Side-chain changes in a nanobody against an ABM domain protein

The target, an ABM domain-containing protein from Alphaproteobacteria: MIRVTGEFRLPAESLGAATEPMARVIAASRVEPGCLGYAYAQDVLEPGLFRVMESWTDRAALDAHFTRPHMKRWQEERAALGLTGRTVSAHVVGASEVL

The starting nanobody: EVQLVESGGGLVQPGGSLRLSCAASGRTSSIYLMAWFRQAPGQEREFVAGILLGTGQKLYADSVRGRFTNSRDNSKNTLYLQMNSLRAEDTAVYYCAAMRMTTFGDYEPGNRSIYWGQGTLVTVSS

Co-folded model of the target and the binder:
Amino acid sequence: MIRVTGEFRLPAESLGAATEPMARVIAASRVEPGCLGYAYAQDVLEPGLFRVMESWTDRAALDAHFTRPHMKRWQEERAALGLTGRTVSAHVVGASEVL
Amino acid sequence: EVQLVESGGGLVQPGGSLRLSCAASGRTSSIYLMAWFRQAPGQEREFVAGILLGTGQKLYADSVRGRFTNSRDNSKNTLYLQMNSLRAEDTAVYYCAAMRMTTFGDYEPGNRSIYWGQGTLVTVSS
Repeated sequence: MIRVTGEFRLPAESLGAATEPMARVIAASRVEPGCLGYAYAQDVLEPGLFRVMESWTDRAALDAHFTRPHMKRWQEERAALGLTGRTVSAHVVGASEVL
Repeated sequence: EVQLVESGGGLVQPGGSLRLSCAASGRTSSIYLMAWFRQAPGQEREFVAGILLGTGQKLYADSVRGRFTNSRDNSKNTLYLQMNSLRAEDTAVYYCAAMRMTTFGDYEPGNRSIYWGQGTLVTVSS
């Protein structure tokens, strides 16, 4: 299982306009083959800072994700919205345990 | 379980209109998003329109913005898609989807639920 974590920033003036594009890419990504979870969340202490959380069945599913039309569209949209500071990492993770 | 039944598809000329309906039944209380997707032959299933049930915010793909309007009738638990100014590229099977997630749904493979209808065919042809 592949876990993706990361962050990015959006300018305060872009937050209203960004909600629909983010909701669209999240909804489309969640139905992809091998997507186990996909979310962006705003940090409660830093307006405009978003945390990225994704889960994928394998690396092939994650690699295919970057070629999806909705991801190519999001890449254009986020550039126009002034997104900065994007850093994401993929982690190979073992079995999950409910706590 | 959530059951979704689409209706309203058919053959229409370019420039025409259709209204799709999606009736939802079963355990609907935890659904946060109802949406329309479509799939043309040889293409991947693509997002068309959606409604976030918590806020009522409407979402549209750029290809349909200004032409399609989605809405929800809470009393009938029904999602609608009004499709105007239809074009040949809108030809597809249209699927209704409902998404249900727990607080940690994205971390747990068994906690995310996506329910699909059987689809309704829309053909735009002269």

The site centres on a target helix running through Glu20, Ala23, Arg24, Ala27, Arg30 and Val31, with strand residue Leu36 nearby. The nanobody covers the helix with CDR and framework side chains, while its Glu44, Asp62 and Arg65 form salt bridges to target Arg68, Arg73 and Glu20, respectively.

All structures and binding effects here are computed, not measured. Numbering is sequential along each chain. Substitutions are always in the nanobody, and each mutant is built on and compared with the incumbent, the best design so far.

1. Y32F+Q57E. Tyr32 in CDR1 hydrogen-bonds to target Arg30, and Gln57 in CDR2 grazes target Thr19 and Glu20. The pair is predicted to destabilize the complex severely. No reliable binding mode emerges. Removing the hydroxyl or placing an acid beside Glu20 could be responsible.

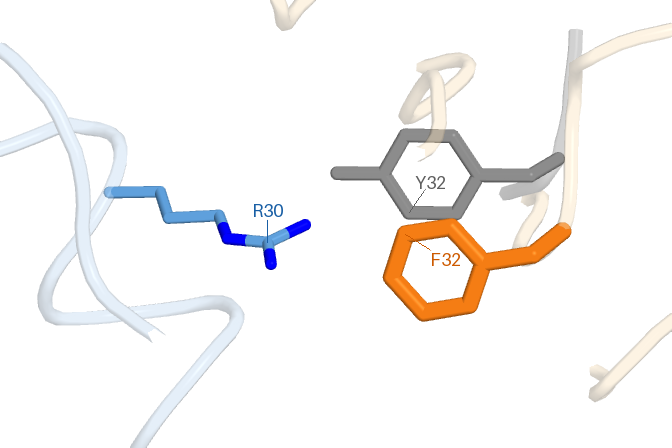
Y32F near target Arg30, with the old side chain gray, the new one orange and target residues blue. Each close-up shows one of several predicted models, with close polar atoms joined by dashes; some don't hold up in repeat predictions, and the text doesn't count them.

2. Y107I+R112L. In CDR3, Tyr107 brushes target Arg3, and Arg112 hydrogen-bonds to the target backbone at Arg30 and Cys35. This mutant underperforms badly in silico and cannot be placed with confidence. Leucine cannot make arginine's side-chain hydrogen bonds, a plausible cost, though neither substitution is tested alone.

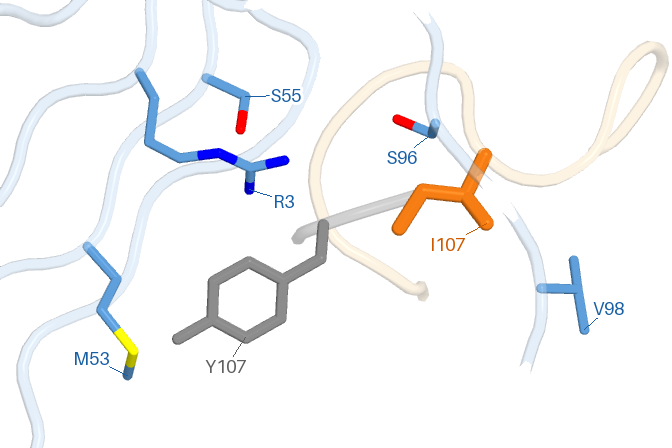
Y107I overlaid on the earlier pose, with target Arg3, Met53, Ser55, Ser96 and Val98.

3. D106S+Y107T. These CDR3 residues lightly contact target Leu36 and Arg3, respectively. The combination is predicted to improve binding and becomes the incumbent. Thr107 now rests against Leu36, a contact nanobody Pro109 gives up, and nanobody Phe104 gains target Gly37, Tyr38 and Met53. Smaller side chains may let the loop settle onto the strands.

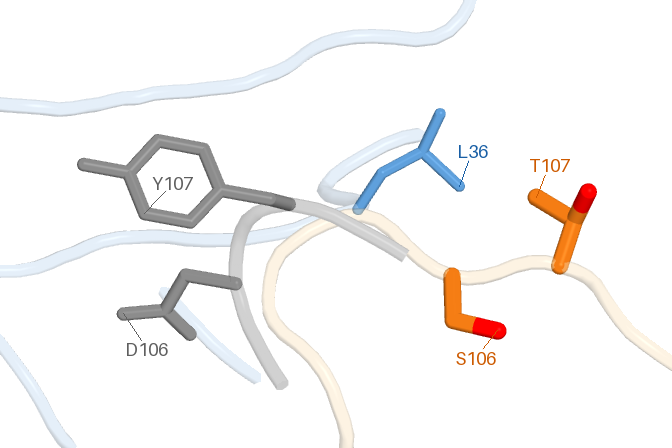
D106S+Y107T beside target Leu36.

4. S113G. Ser113 in CDR3 has no lasting contact with the target. Glycine outperforms it in silico and is kept. It makes no steady contact either, but neighbouring Arg112 recovers its hydrogen bonds to the target backbone, while nanobody Gly105 loses one to target Leu36. Glycine's backbone freedom may ease the loop's fit.

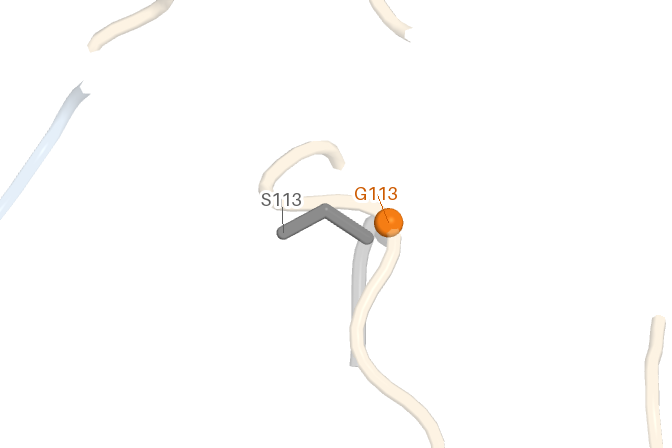
S113G, with no target residue close enough to draw.

5. L59N. Leu59 in CDR2 lies against target Glu20 and Ala23. Asparagine is predicted to impair binding sharply. The nanobody adopts a different pose, with Asn59 hydrogen-bonded to the backbone of target Ala80 and touching Gly82. A nonpolar side chain here probably helps hold the original arrangement.

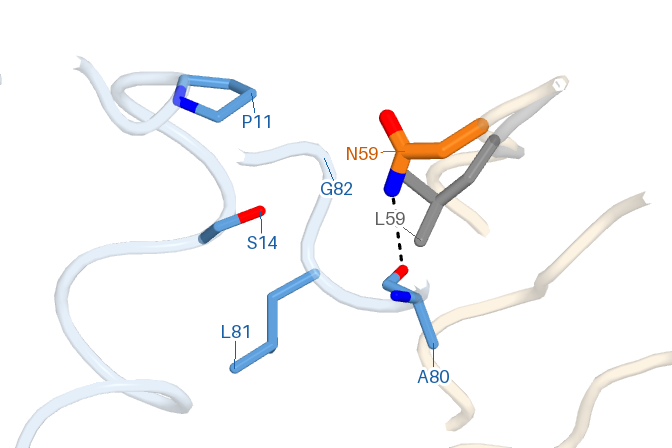
L59N in the mutant's pose, near target Ala80, Leu81 and Gly82.

6. L33I+S106R. Leu33 in CDR1 skims target Ala27, and Ser106 skims target Leu36. Predicted binding is essentially unchanged, so the incumbent stays. Ile33 keeps the light contact and Arg106 reaches target Val98, while nanobody Phe104 loses target Arg3. Small gains and losses may cancel.

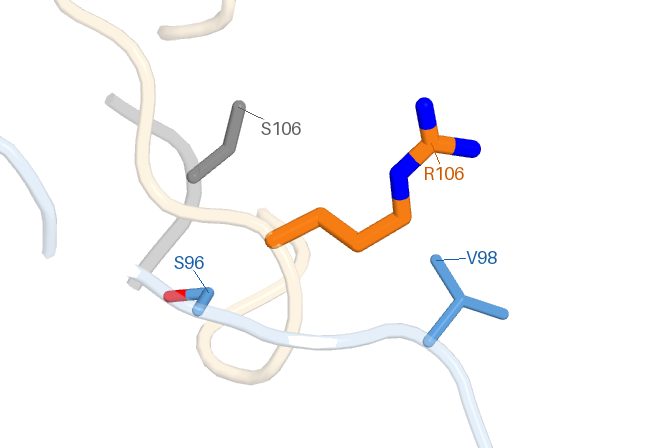
L33I+S106R, showing position 106 near target Ser96 and Val98.

7. Y32F+I114L. Tyr32 hydrogen-bonds to target Arg30, and Ile114 in CDR3 sits against target Val31. Together the substitutions are predicted to be very harmful. Phe32 and Leu114 still touch those partners, but the tyrosine's hydrogen bond disappears, as do Arg112's bonds to the target backbone and Phe104's contact with Arg3. CDR3 may be disturbed, although Y32F also featured in the first mutant.

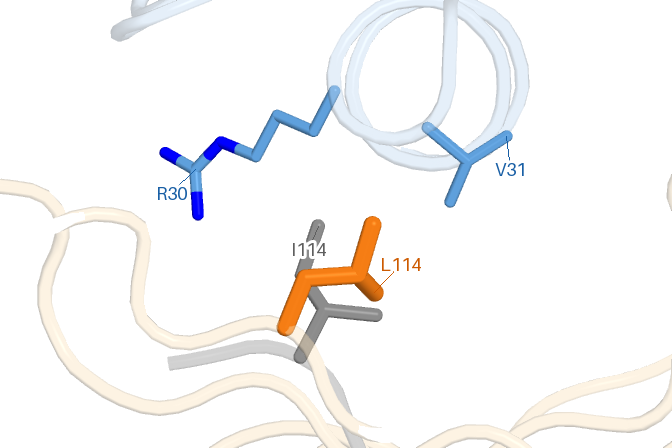
Y32F+I114L, showing position 114 with target Arg30 and Val31.

8. L52T. Leu52 in CDR2 just reaches target Ala23. Threonine is predicted to diminish binding greatly. It has no steady contact, and new hydrogen bonds from CDR3 to target Ser96 and Glu32 do not compensate. So light a contact hardly explains the loss; leucine may also support the surrounding loops.

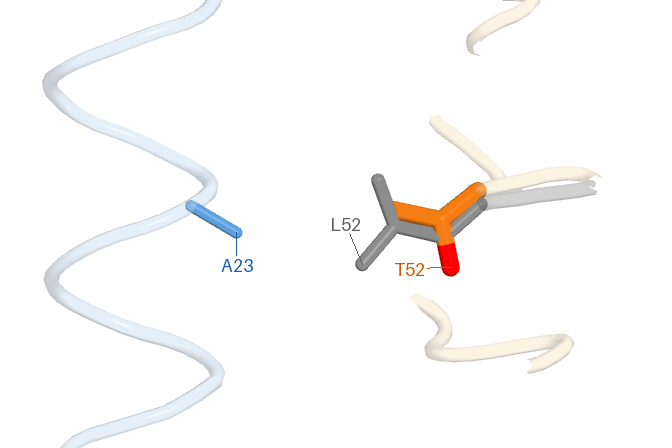
L52T beside target Ala23.

9. Y32V+Q57L. Tyr32 hydrogen-bonds to target Arg30, while Gln57 only grazes target Thr19 and Glu20. This pair is predicted to boost binding strongly and becomes the incumbent. Leu57 fits against both residues, and nanobody Leu52 closes onto Ala23. Val32 has no steady contact, but CDR3 takes up Arg30 through Met99's side chain and Arg100's backbone. The tyrosine's hydrogen bond is therefore dispensable here. Better nonpolar coverage of the helix may explain the gain, though the credit cannot be divided.

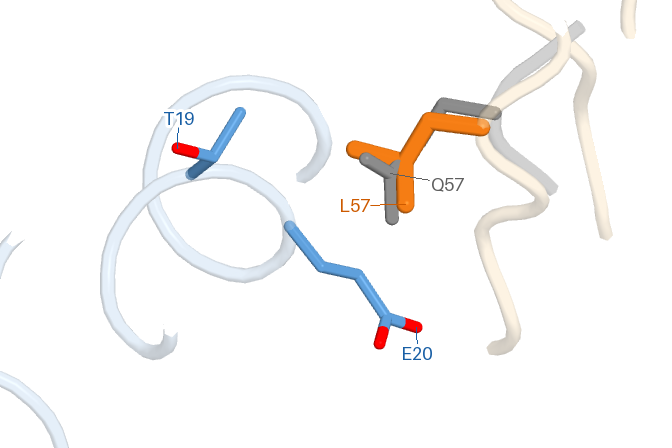
Y32V+Q57L, showing position 57 with target Thr19 and Glu20.

10. P109L. Pro109 in CDR3 makes glancing contact with target Leu36. The substitution is predicted to be harmless but no improvement, and is not kept. Leucine meets Leu36 more fully, so extra contact here apparently adds little.

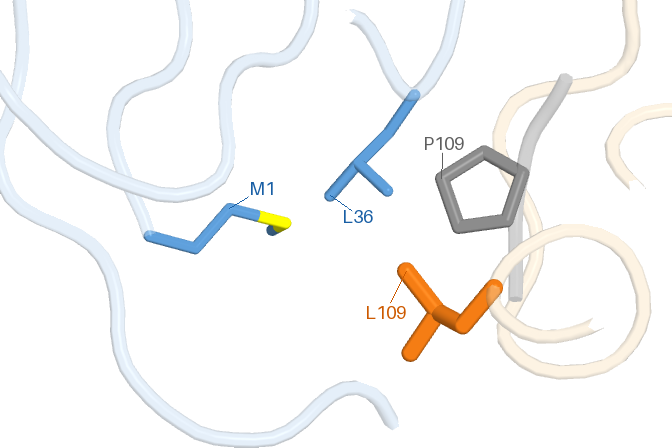
P109L near target Met1 and Leu36.

11. L57F+S106T. Leu57 covers target Thr19 and Glu20, while Ser106 now has no steady partner. The mutant underperforms in silico. Phe57 keeps both contacts and Thr106 brushes target Ser96 and Val98, but nanobody Leu52 loses Ala23. The bulkier ring may hold CDR2 off the helix, though threonine could contribute.

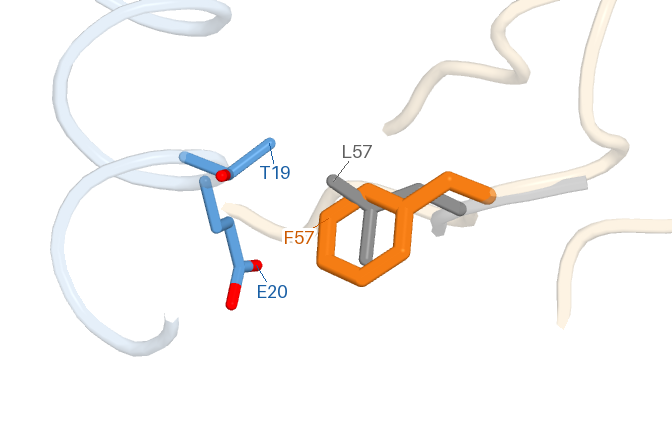
L57F+S106T, showing position 57 with target Thr19 and Glu20.

12. L33F+R100K. Leu33 rests on target Ala27, and the backbone of Arg100 hydrogen-bonds to target Arg30. A large drop in binding is predicted. Phe33 still meets Ala27, but Lys100 has no steady contact and Leu52 again loses Ala23. Lysine offers the same backbone, so the missing bond suggests a shifted loop, perhaps crowded by the ring.

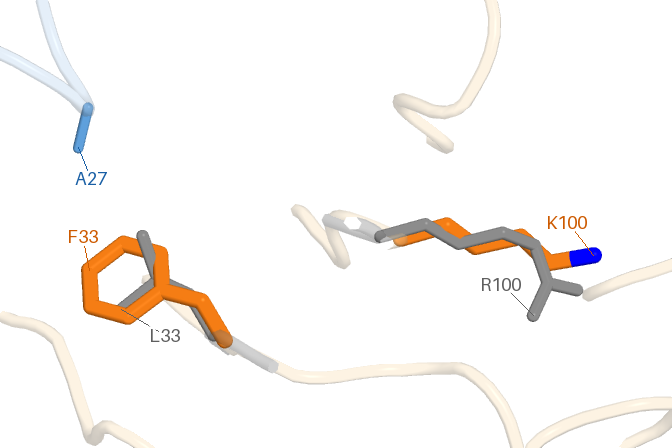
L33F+R100K, with target Ala27.

13. G110D+I114V. Gly110 in CDR3 makes no steady contact, and Ile114 now leans on target Arg30. The pair is predicted to be neutral and is not adopted. Asp110 finds no partner, and the shorter Val114 lightly touches Arg30 and Val31. Both positions seem to allow some variation.

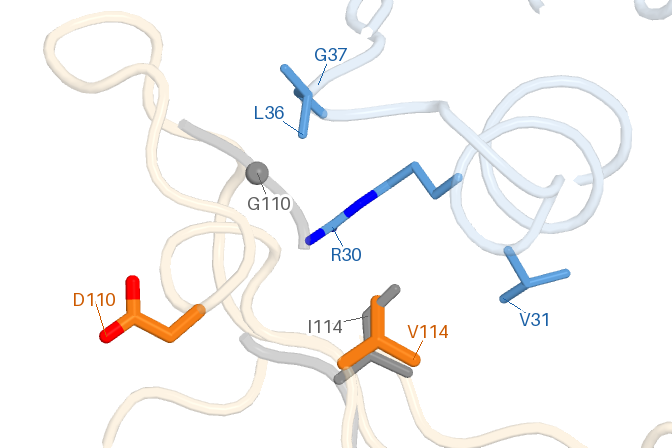
G110D+I114V, with target Arg30, Val31, Leu36 and Gly37.

14. P109G. Pro109 again starts out skimming target Leu36. Glycine performs about equally in silico, leaving the incumbent in place. The contact disappears, while nanobody Thr102 gains target Tyr38. With leucine also tolerated, this side chain seems to matter little.

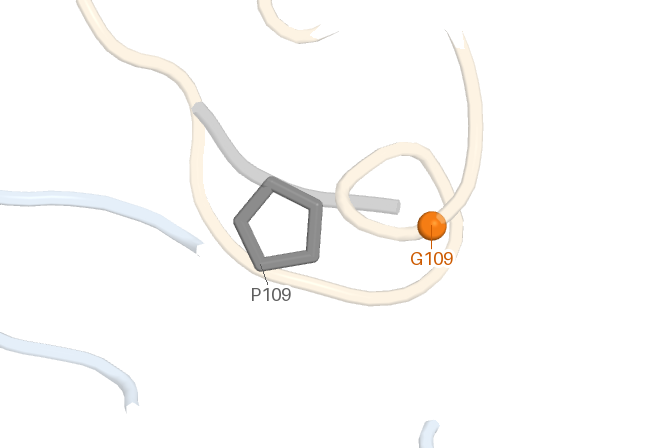
P109G, with no target residue close enough to draw.

15. G113N. Gly113 sits just within reach of target Arg30. Asparagine is predicted to destabilize the complex. It makes no steady contact, and Arg100's backbone bond to Arg30 is lost, though CDR3 picks up target Ser96 and Met1. Since glycine also outperforms serine, the loop probably prefers flexibility or minimal bulk here.

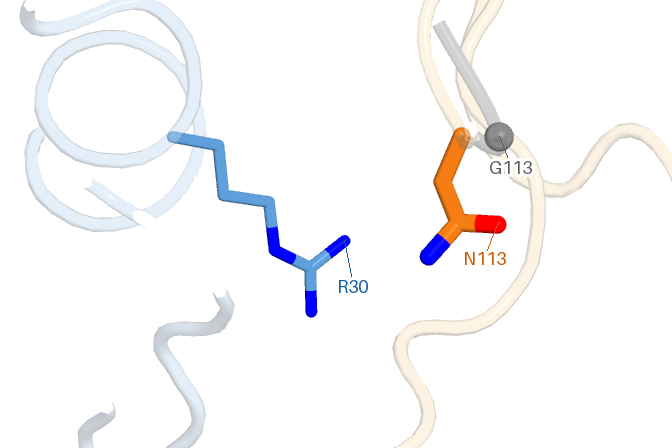
G113N near target Arg30.

16. I114V. Ile114, which contacts target Arg30, now changes alone. Valine is predicted to be harmless, with no gain to carry forward. It brushes Arg30 and Val31, while framework Phe37 gains target Ala28. Either beta-branched side chain appears adequate.

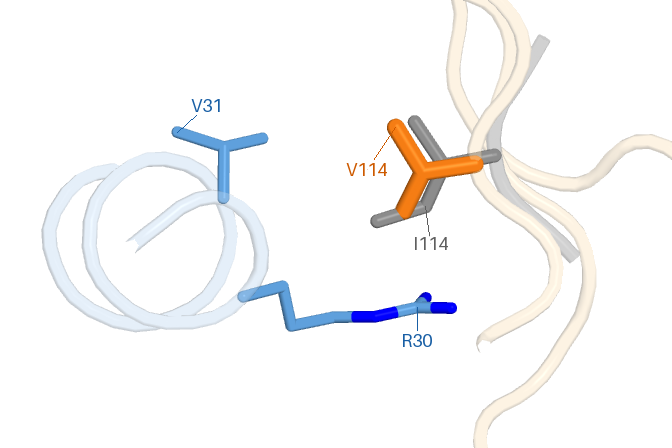
I114V with target Arg30 and Val31.

17. L33P+L59E. Leu33 covers target Ala27, and Leu59 covers target Glu20 and Ala23. These substitutions are predicted to impair binding severely. No dependable pose is found. Proline could distort CDR1, while glutamate puts a like charge beside Glu20 at a position where polar asparagine already fared badly.

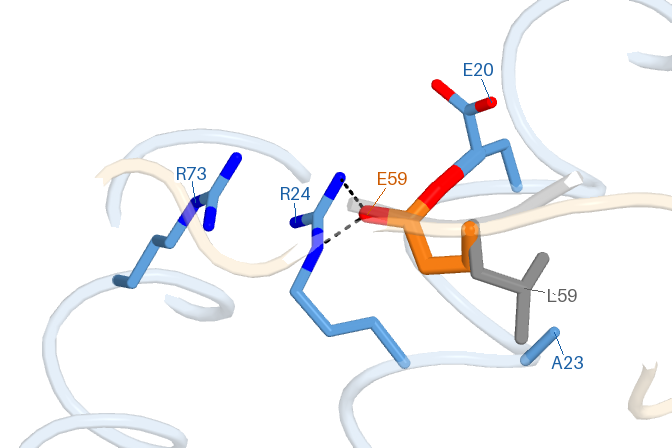
L33P+L59E, showing position 59 with target Glu20, Ala23, Arg24 and Arg73.

18. M99D+G110H. Met99 in CDR3 lies across target Ala27 and Arg30, while Gly110 has no steady partner. In silico, the mutant underperforms by a wide margin. Asp99 forms a salt bridge with Arg30 but gives up Ala27, and His110 makes no lasting contact. The charge pair probably cannot replace methionine's nonpolar cover, although histidine's effect is not isolated.

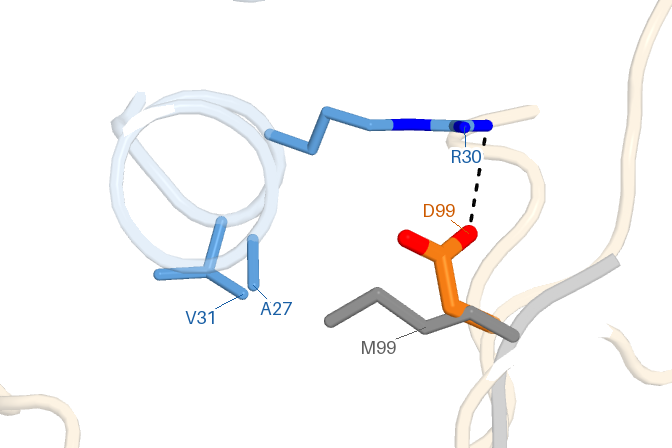
M99D+G110H, showing position 99 with target Ala27, Arg30 and Val31.

The best design is mutant 9, which carries Y32V+Q57L+D106S+Y107T+S113G and is predicted, with a confidently modelled interface, to bind far better than the start: EVQLVESGGGLVQPGGSLRLSCAASGRTSSIVLMAWFRQAPGQEREFVAGILLGTGLKLYADSVRGRFTNSRDNSKNTLYLQMNSLRAEDTAVYYCAAMRMTTFGSTEPGNRGIYWGQGTLVTVSS

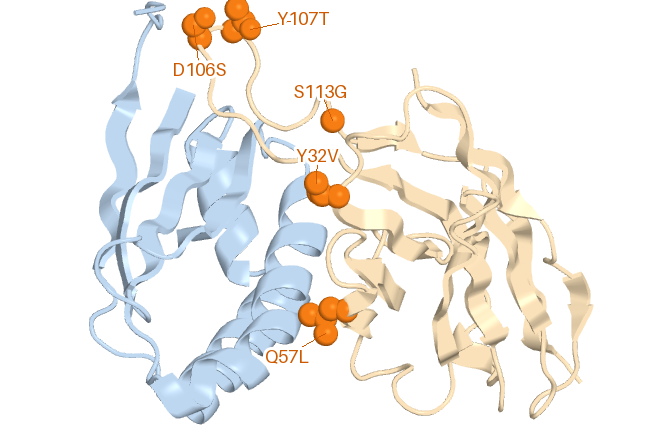
The final complex, with the target pale blue, the nanobody pale orange and side chains that differ from the start as orange spheres.

The predictions favor nonpolar coverage of the target helix. Nanobody Leu52, Leu57 and Leu59 cover Thr19, Glu20 and Ala23, and Leu33 and Met99 cover Ala27. Framework Phe47 lies over Arg24 and Ala27, with Phe37 and Trp116 at Val31. CDR3 holds target Arg30 through Met99, Ile114 and hydrogen bonds from Thr102 and the Arg100 backbone, while Phe104 spreads over the strands around Tyr38 and Met53. Phe104, Thr102 and the framework, including its salt bridges, are never varied, so their importance is inferred from contacts alone.

The predictions also favor glycine at 113, valine at 32 together with leucine at 57, and small residues at 106 and 107 as a pair. Position 109 is permissive, and 114 accepts isoleucine or valine. They argue against polar replacements for Leu52 or Leu59 and, less certainly because these came in pairs, against phenylalanine at 32, 33 or 57, proline at 33, leucine at 112, and acids at 57 or 99, even when a salt bridge results.